The target is ribose-5-phosphate isomerase A from Pyrococcus horikoshii, an enzyme that interconverts ribose 5-phosphate and ribulose 5-phosphate. The site is formed mostly by helices and loops and is rich in charged side chains.

Target sequence: MNVEEMKKIAAKEALKFIEDDMVIGLGTGSTTAYFIKLLGEKLKRGEISDIVGVPTSYQAKLLAIEHDIPIASLDQVDAIDVAVDGADEVDPNLNLIKGRGAALTMEKIIEYRAGTFIVLVDERKLVDYLCQKMPVPIEVIPQAWKAIIEELSIFNAKAELRMGVNKDGPVITDNGNFIIDAKFPRIDDPLDMEIELNTIPGVIENGIFADIADIVIVGTREGVKKLER

Starting binder, a 123-residue nanobody: QVQLVETGGGLVQPGGSLRLSCTASGFTFEYVDMYWVRQAPGKGLEWLSEIDVTGKYISYADSVKGRFTISRDNAKNTLYLQMNSLQPDDTAVYFCAKENPYGAGGPFGLDYWGQGTQVTVSS

Predicted structure:
Amino acid sequence: MNVEEMKKIAAKEALKFIEDDMVIGLGTGSTTAYFIKLLGEKLKRGEISDIVGVPTSYQAKLLAIEHDIPIASLDQVDAIDVAVDGADEVDPNLNLIKGRGAALTMEKIIEYRAGTFIVLVDERKLVDYLCQKMPVPIEVIPQAWKAIIEELSIFNAKAELRMGVNKDGPVITDNGNFIIDAKFPRIDDPLDMEIELNTIPGVIENGIFADIADIVIVGTREGVKKLER
Amino acid sequence: QVQLVETGGGLVQPGGSLRLSCTASGFTFEYVDMYWVRQAPGKGLEWLSEIDVTGKYISYADSVKGRFTISRDNAKNTLYLQMNSLQPDDTAVYFCAKENPYGAGGPFGLDYWGQGTQVTVSS
């Protein structure tokens, strides 16, 4: 079973948590894209009804439109019943690194408010500690990018402004901001680091998602595994 | 600018071996999972193998499992494919590729591809 198949089985398992009349947070990225497609197919077949999606990004919004999923903005709903999204890393305490897709700010806002936050990963995303493999993405006010990189050196981070692929210049988020990717040598306390990074002037939000995941669905070579808080 | 350059292709007899290399530039290679894909004459693309950023998490298509070995050297920004016990059905253009972080776009979720290297297995 290859990685794309592992993503797909994780996405399929998440559908079991979706019921009629739900408001559903729609995450960003490749694994969540499978979930959005499958959700739309289930809706078309009449197997679920009266759902509304709240997208975390333009990517999620466009996919929901493509698959005929009704959408609303966050300020048009009273609550989010379930949010479904991916992650770049998951530690043993279900803390996450997210934001490789540059959507971390709206992801955190939506997923923090969800009654249940379900995370979809394949087995490669499981790590012993956060930042073992991947940097922490940080969304920043564009003019502050250089000052924030200098501040991050105090944390012994290797920090870089994320440059576009197939686009000249830096990545621009859906909110009009830049992304700094910060590789820390060690993150001993994810919640403390999440809070501390957000104290830096010009930081809008960061990719550490501590203590908010309720269920992590892991696509493995041998099937689906669920990790719960 | 992202570049992926494959080398090491050529003509080999059945049962022979080849080692392909893919040299990467224009991105931080050590943060990116890497892939090998091939296209036989007149056929679609076939996903072959992937390797994660650490080199520890590796998977293979059933068609090549046990015969091909993927590896990477992050210090040299280079991806490798060791191909053993080659058969005529392995004749194809071999591409290295990197993942697409922005969604399910592109074949197998891959956004940048090399130009490919030809492997021909015949007597």

Nothing here comes from measurement; every structure and outcome is computed. Residues are numbered sequentially along each chain, not by an antibody scheme.

In the starting model, the binder's Asp33, Asp52 and Glu99 form salt bridges with the target's Arg124, Lys133 and Arg100, respectively. Each mutant is made from the incumbent, the best design so far, and compared with it.

## Position 104

The binder's Ala104, in CDR3, only grazes the target's helical residues Ser30 and Ala33. Does A104V enhance binding?

Prediction: Yes, it enhances binding, and this mutant becomes the incumbent. Val104 rests against the target's Ala33 and Tyr34. Its branched hydrocarbon side chain probably covers nonpolar surface that alanine is too short to reach.

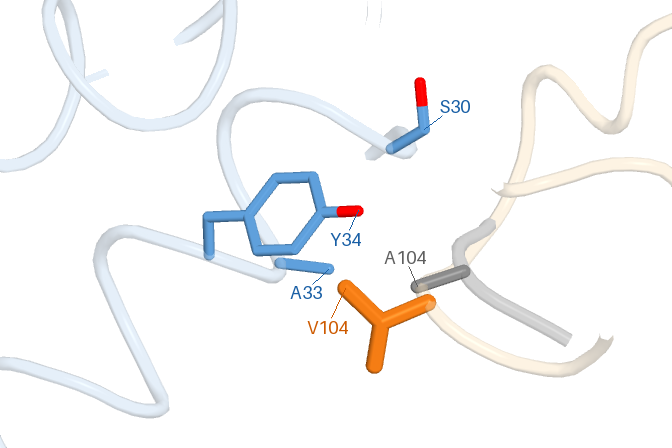
A104V, with the old side chain in gray, the new one in orange, and the target's Ser30, Ala33 and Tyr34 in blue. Throughout, dashed lines are the polar contacts of just the one model drawn; the text goes by what most predictions agree on, which may be fewer bonds.

## Position 109

Gly109, in the binder's CDR3, has marginal contact with the target's Glu4. Would G109K help or hurt the interaction?

Prediction: Hurt, and badly, so glycine stays. The mutant cannot be placed reliably on the target, leaving no contacts to interpret. The loop may need glycine's small size or backbone freedom.

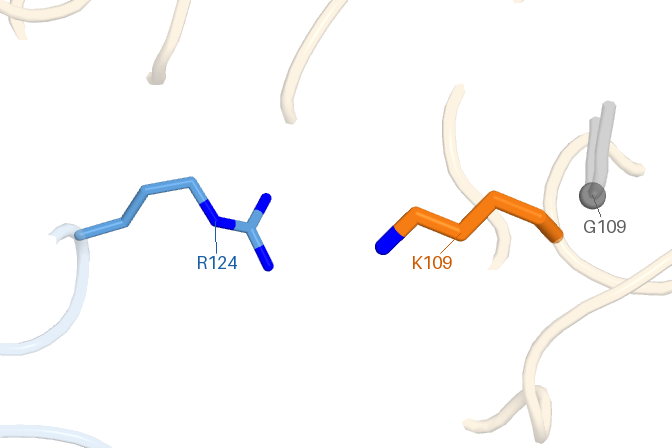
G109K, with the old binder overlaid on the new pose and the target's Arg124 shown.

## Position 30

The binder's Glu30, in CDR1, forms a salt bridge with the target's Lys158. How would you characterise the impact of E30R on the bound state?

Prediction: The bound state is slightly stabilised, and E30R is carried forward. Arg30 pairs instead with Glu160, on a target strand. One salt bridge replaces another, which may be why reversing the charge brings only a small gain.

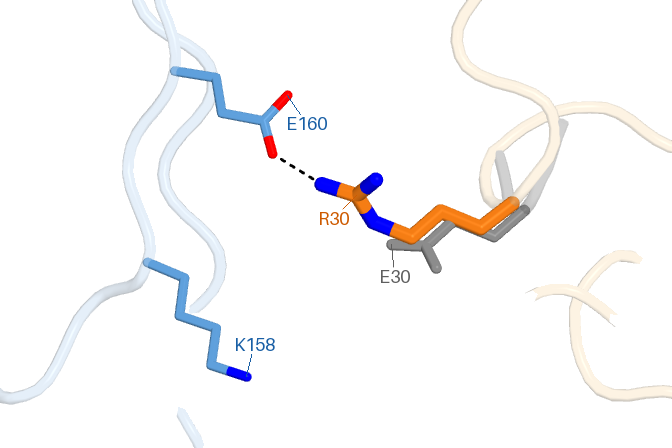
E30R with the target's Lys158 and Glu160.

## Position 57

Tyr57, in the binder's CDR2, hydrogen-bonds to the target's Glu123 and Arg221 and lies against Glu123 and Arg124. Is Y57V affinity-enhancing, affinity-reducing or affinity-neutral?

Prediction: Affinity-reducing, so the incumbent stands. Val57 loses these contacts and merely brushes the target's Lys133, although the binder's Ser59 picks up a hydrogen bond to Arg221. Valine has no polar group and seems too short to replace the ring.

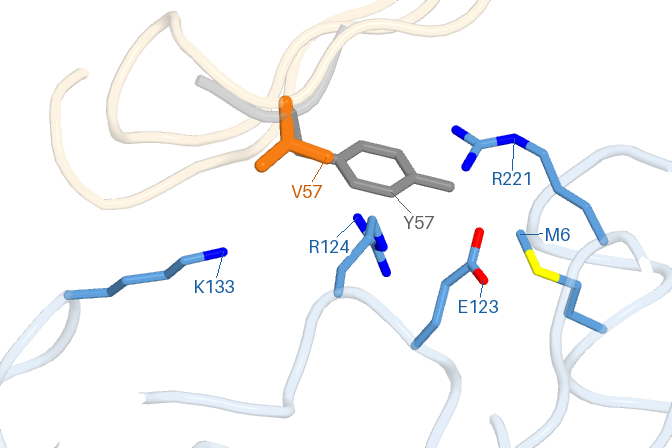
Y57V with the target's Met6, Glu123, Arg124, Lys133 and Arg221.

## Positions 102 and 112

In the binder's CDR3, Tyr102 hydrogen-bonds through its backbone to the target's Gln59, bonds to the backbone of Arg100, and leans on Arg100 and Gly101. Tyr112, in the same loop, contacts the target's Val165 and hydrogen-bonds to Asn166. Does Y102S/Y112W enhance binding?

Prediction: No, binding is essentially unaltered, and neither substitution is kept. Ser102 only just reaches Gln59, while Trp112 lies against Val165 and Asn166. The binder's Glu99 gains a salt bridge to the target's Lys7, and the binder's Tyr31 loses its hold on Arg100 and Met134. Gains and losses may cancel, but the separate effects are unknown.

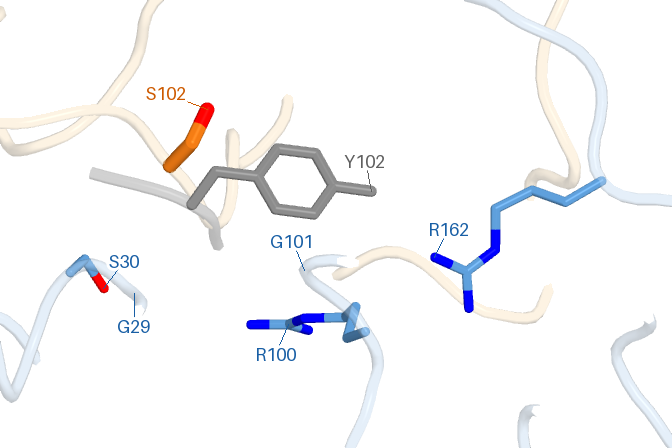
Y102S with the target's Gly29, Ser30, Arg100, Gly101 and Arg162.

## Positions 32 and 56

The binder's Val32, in CDR1, skims the target's Arg100, and Lys56, in CDR2, has no lasting contact with the target. Would V32T/K56S help or hurt the interaction?

Prediction: Help, and both substitutions join the incumbent. Thr32 still only skims Arg100, whereas Ser56 hydrogen-bonds to the target's Lys133. The binder's Tyr102 gives up its bond to the Arg100 backbone. Replacing a positive charge near Lys133 with a hydroxyl is plausibly useful, but neither substitution can be credited alone.

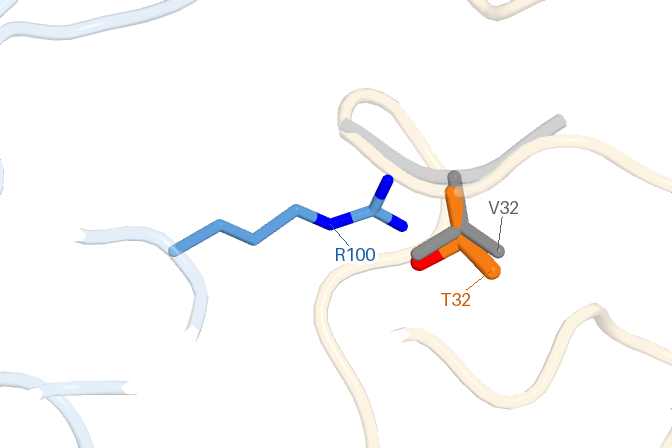
V32T with the target's Arg100.

## Position 101

Pro101, in the binder's CDR3, shares a backbone-to-backbone hydrogen bond with the target's Ser30 and sits against Arg100. How does P101K affect the bound state?

Prediction: The bound state is destabilised, so proline stays. Lys101 makes only faint contact with the target's Gly29, Ser30 and Arg100. Despite new contacts elsewhere, the binder's Tyr31 loses its backbone bond to Arg100, and its Val104 loses contact with the target's Ala33. A long, positive side chain probably fits poorly beside Arg100.

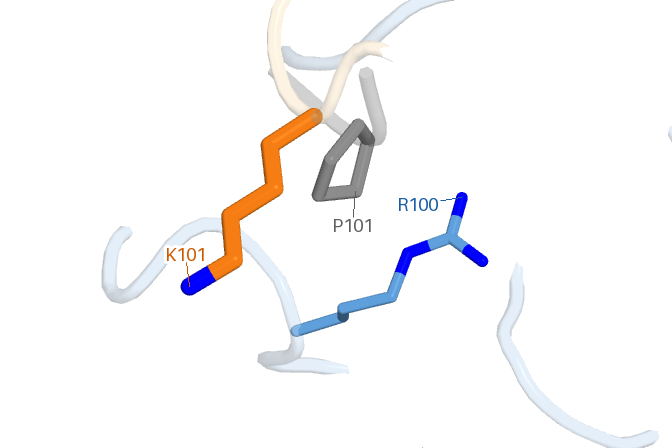
P101K with the target's Arg100.

## Position 33

The binder's Asp33, in CDR1, forms a salt bridge with the target's Arg124. Is D33S affinity-enhancing, affinity-reducing or affinity-neutral?

Prediction: Slightly affinity-enhancing, and the substitution is kept. Ser33 holds Arg124 through a hydrogen bond. The contacts alone do not explain the gain, though a hydroxyl generally costs less to withdraw from water than a carboxylate.

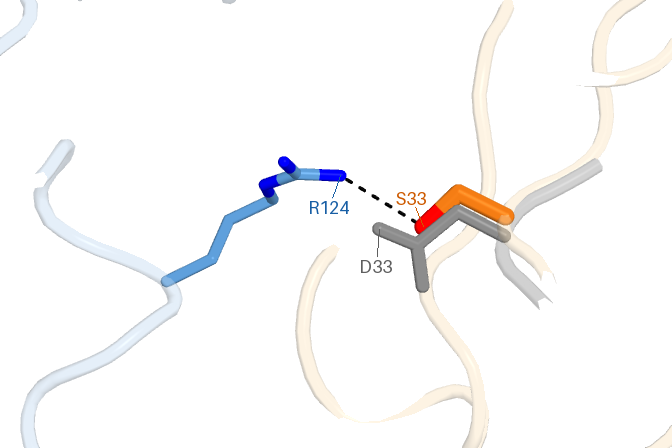
D33S with the target's Arg124.

## Positions 57 and 102

The binder's Tyr57 now lies against the target's Glu123, Arg124 and Arg221, hydrogen-bonding to Glu123 and Arg221. The binder's Tyr102 contacts the target's Gly101 and bonds through its backbone to Gln59. Does Y57H/Y102L enhance binding?

Prediction: No, it reduces binding, and both tyrosines stay. His57 keeps the hydrogen bonds but no longer presses against Arg221, and Leu102 keeps the backbone bond but leaves Gly101. New contacts from the binder's Glu50 and Asp52 apparently fail to compensate. Reduced packing is a likely cause, though it cannot be pinned on either position.

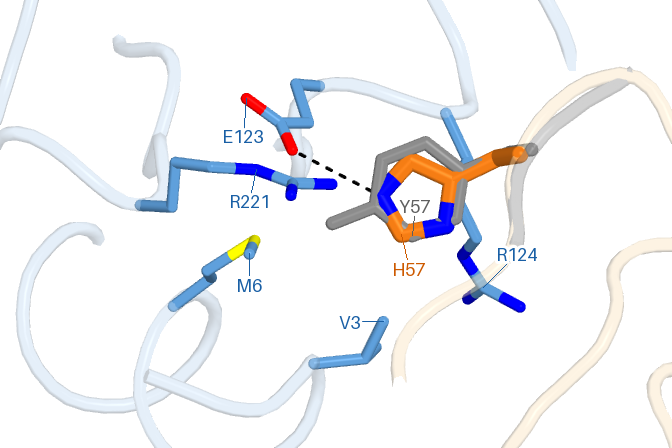
Y57H with the target's Val3, Met6, Glu123, Arg124 and Arg221.

## Position 108

Phe108, in the binder's CDR3, makes glancing contact with the target's Glu4. Would F108Y help or hurt the interaction?

Prediction: Hurt, so the incumbent is unchanged. Tyr108 only brushes the target's Asn2 and Glu4, while the binder's Glu50 gains a hydrogen bond to the backbone of the target's Val3. The added hydroxyl finds no bonding partner on the target, but the contacts offer no clear reason for the loss.

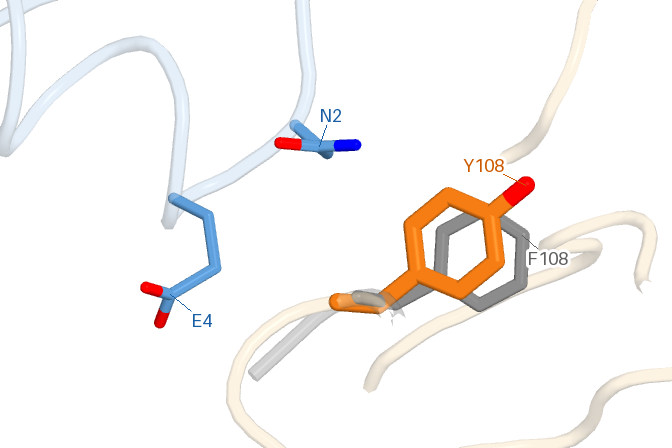
F108Y with the target's Asn2 and Glu4.

## Position 57 again

The binder's Tyr57 still spans the target's Glu123, Arg124 and Arg221, with hydrogen bonds to Glu123 and Arg221. How would you characterise the impact of Y57W on the bound state?

Prediction: The bound state is slightly stabilised, and this mutant becomes the incumbent. Trp57 retains the packing and the Glu123 bond, and extends to the target's Val3 and Met6. The extra nonpolar contact of the larger ring probably just outweighs the lost hydrogen bond to Arg221.

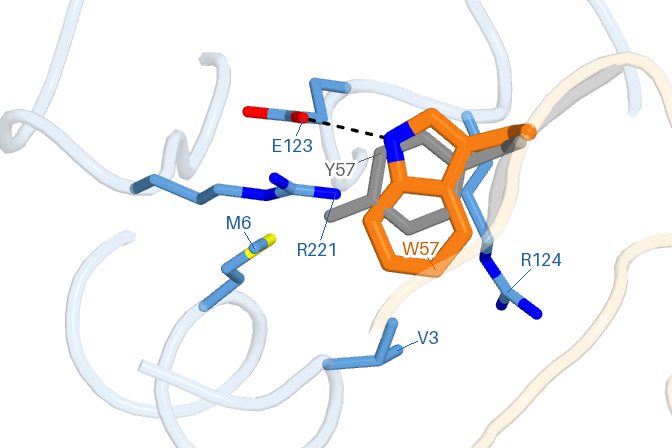
Y57W with the target's Val3, Met6, Glu123, Arg124 and Arg221.

## Position 102

The binder's Tyr102 rests on the target's Gly101, its backbone bonded to Gln59. Is Y102K affinity-enhancing, affinity-reducing or affinity-neutral?

Prediction: Strongly affinity-reducing, so tyrosine stays. No dependable bound arrangement emerges. Since serine is tolerated here alongside Y112W, losing the ring may matter less than placing a positive charge near the target's Arg100.

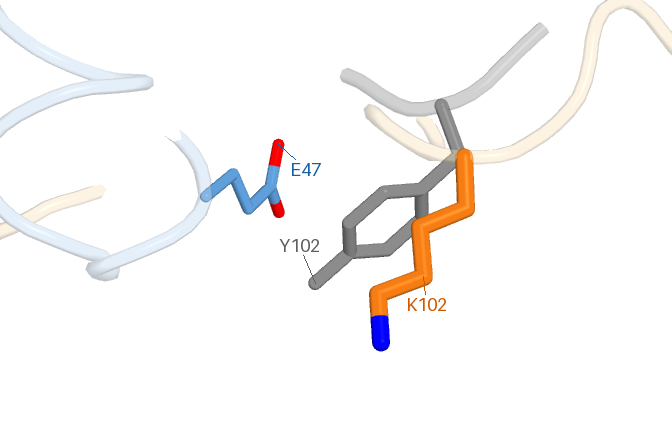
Y102K, with the old binder overlaid on the new pose and the target's Glu47 shown.

## Position 101 again

The binder's Pro101 hydrogen-bonds through its backbone to the target's Ser30 and lies against Arg100. Does P101S enhance binding?

Prediction: No, binding is about the same, and the incumbent keeps proline. Ser101 both contacts Arg100 and hydrogen-bonds to it. The binder's Val104 and Tyr112 gain contact with the target's Ser30 and Val165, respectively, while the backbone bonds to Ser30 and Gln59 disappear. This looks like an even trade, suggesting that a small, neutral residue fits where lysine does not.

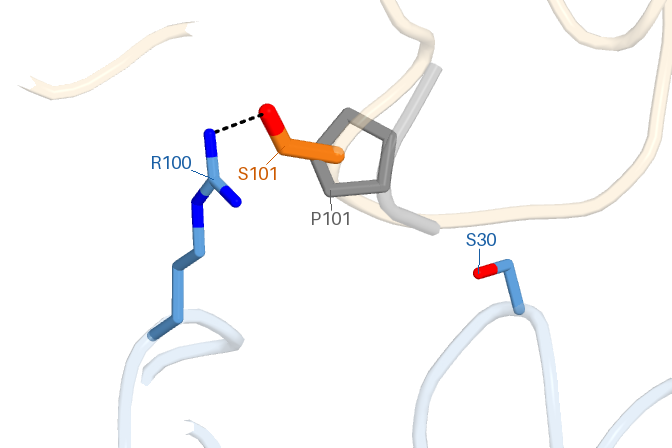
P101S with the target's Ser30 and Arg100.

## Positions 57 and 104

The binder's Trp57 covers the target's Val3, Met6, Glu123, Arg124 and Arg221, while the binder's Val104 meets Ala33 and Tyr34. Would W57Y/V104A, which restores both starting residues, help or hurt the interaction?

Prediction: Probably hurt, so the incumbent stands. Tyr57 contacts only Glu123 and Arg124, and Ala104 scarcely reaches the target's Ser30 and Ala33. The binder also loses its backbone bonds to Ser30 and Gln59, although its Tyr112 gains contact with Val165. The likely loss agrees with the single mutants that favor tryptophan and valine here.

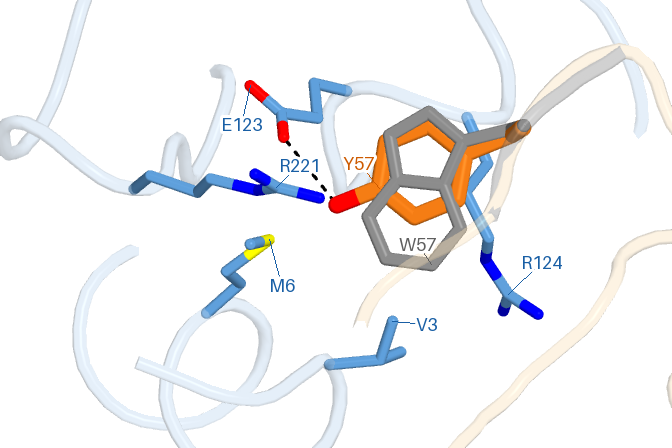
W57Y with the target's Val3, Met6, Glu123, Arg124 and Arg221.

## Which design ranks highest?

The best design carries E30R/V32T/D33S/K56S/Y57W/A104V. It is predicted to bind far better than the start, and its interface is modelled with confidence.

Final sequence: QVQLVETGGGLVQPGGSLRLSCTASGFTFRYTSMYWVRQAPGKGLEWLSEIDVTGSWISYADSVKGRFTISRDNAKNTLYLQMNSLQPDDTAVYFCAKENPYGVGGPFGLDYWGQGTQVTVSS

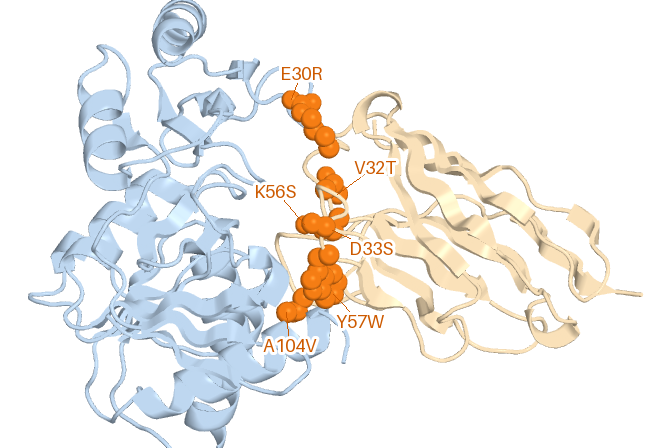
The whole final complex, with the target in pale blue, the binder in pale orange, and side chains that differ from the start as orange spheres.

## What does this target want from a binder?

The predictions favor acidic and small polar side chains facing the target's positive charges. The binder's Glu50, Glu99 and Ser33 engage Arg124, with Glu99 also reaching Arg100, while its Asp52 and Ser56 engage Lys133. Ser56 is supported only together with Thr32. Opposite the target's Glu160, arginine is slightly preferred to glutamate at binder position 30.

For packing, they favor a large aromatic residue at binder position 57, tryptophan slightly ahead of tyrosine, and valine over alanine at 104, against the target's Ala33 and Tyr34. The backbones of the binder's Tyr31, Ile58, Pro101 and Tyr102 add hydrogen bonds to the target's Arg100, Arg221, Ser30 and Gln59, respectively.

The predictions disfavor valine at 57, tyrosine at 108 and the pair Y57H/Y102L. They also argue against lysine at CDR3 position 101 and, most strongly, at 102 and 109.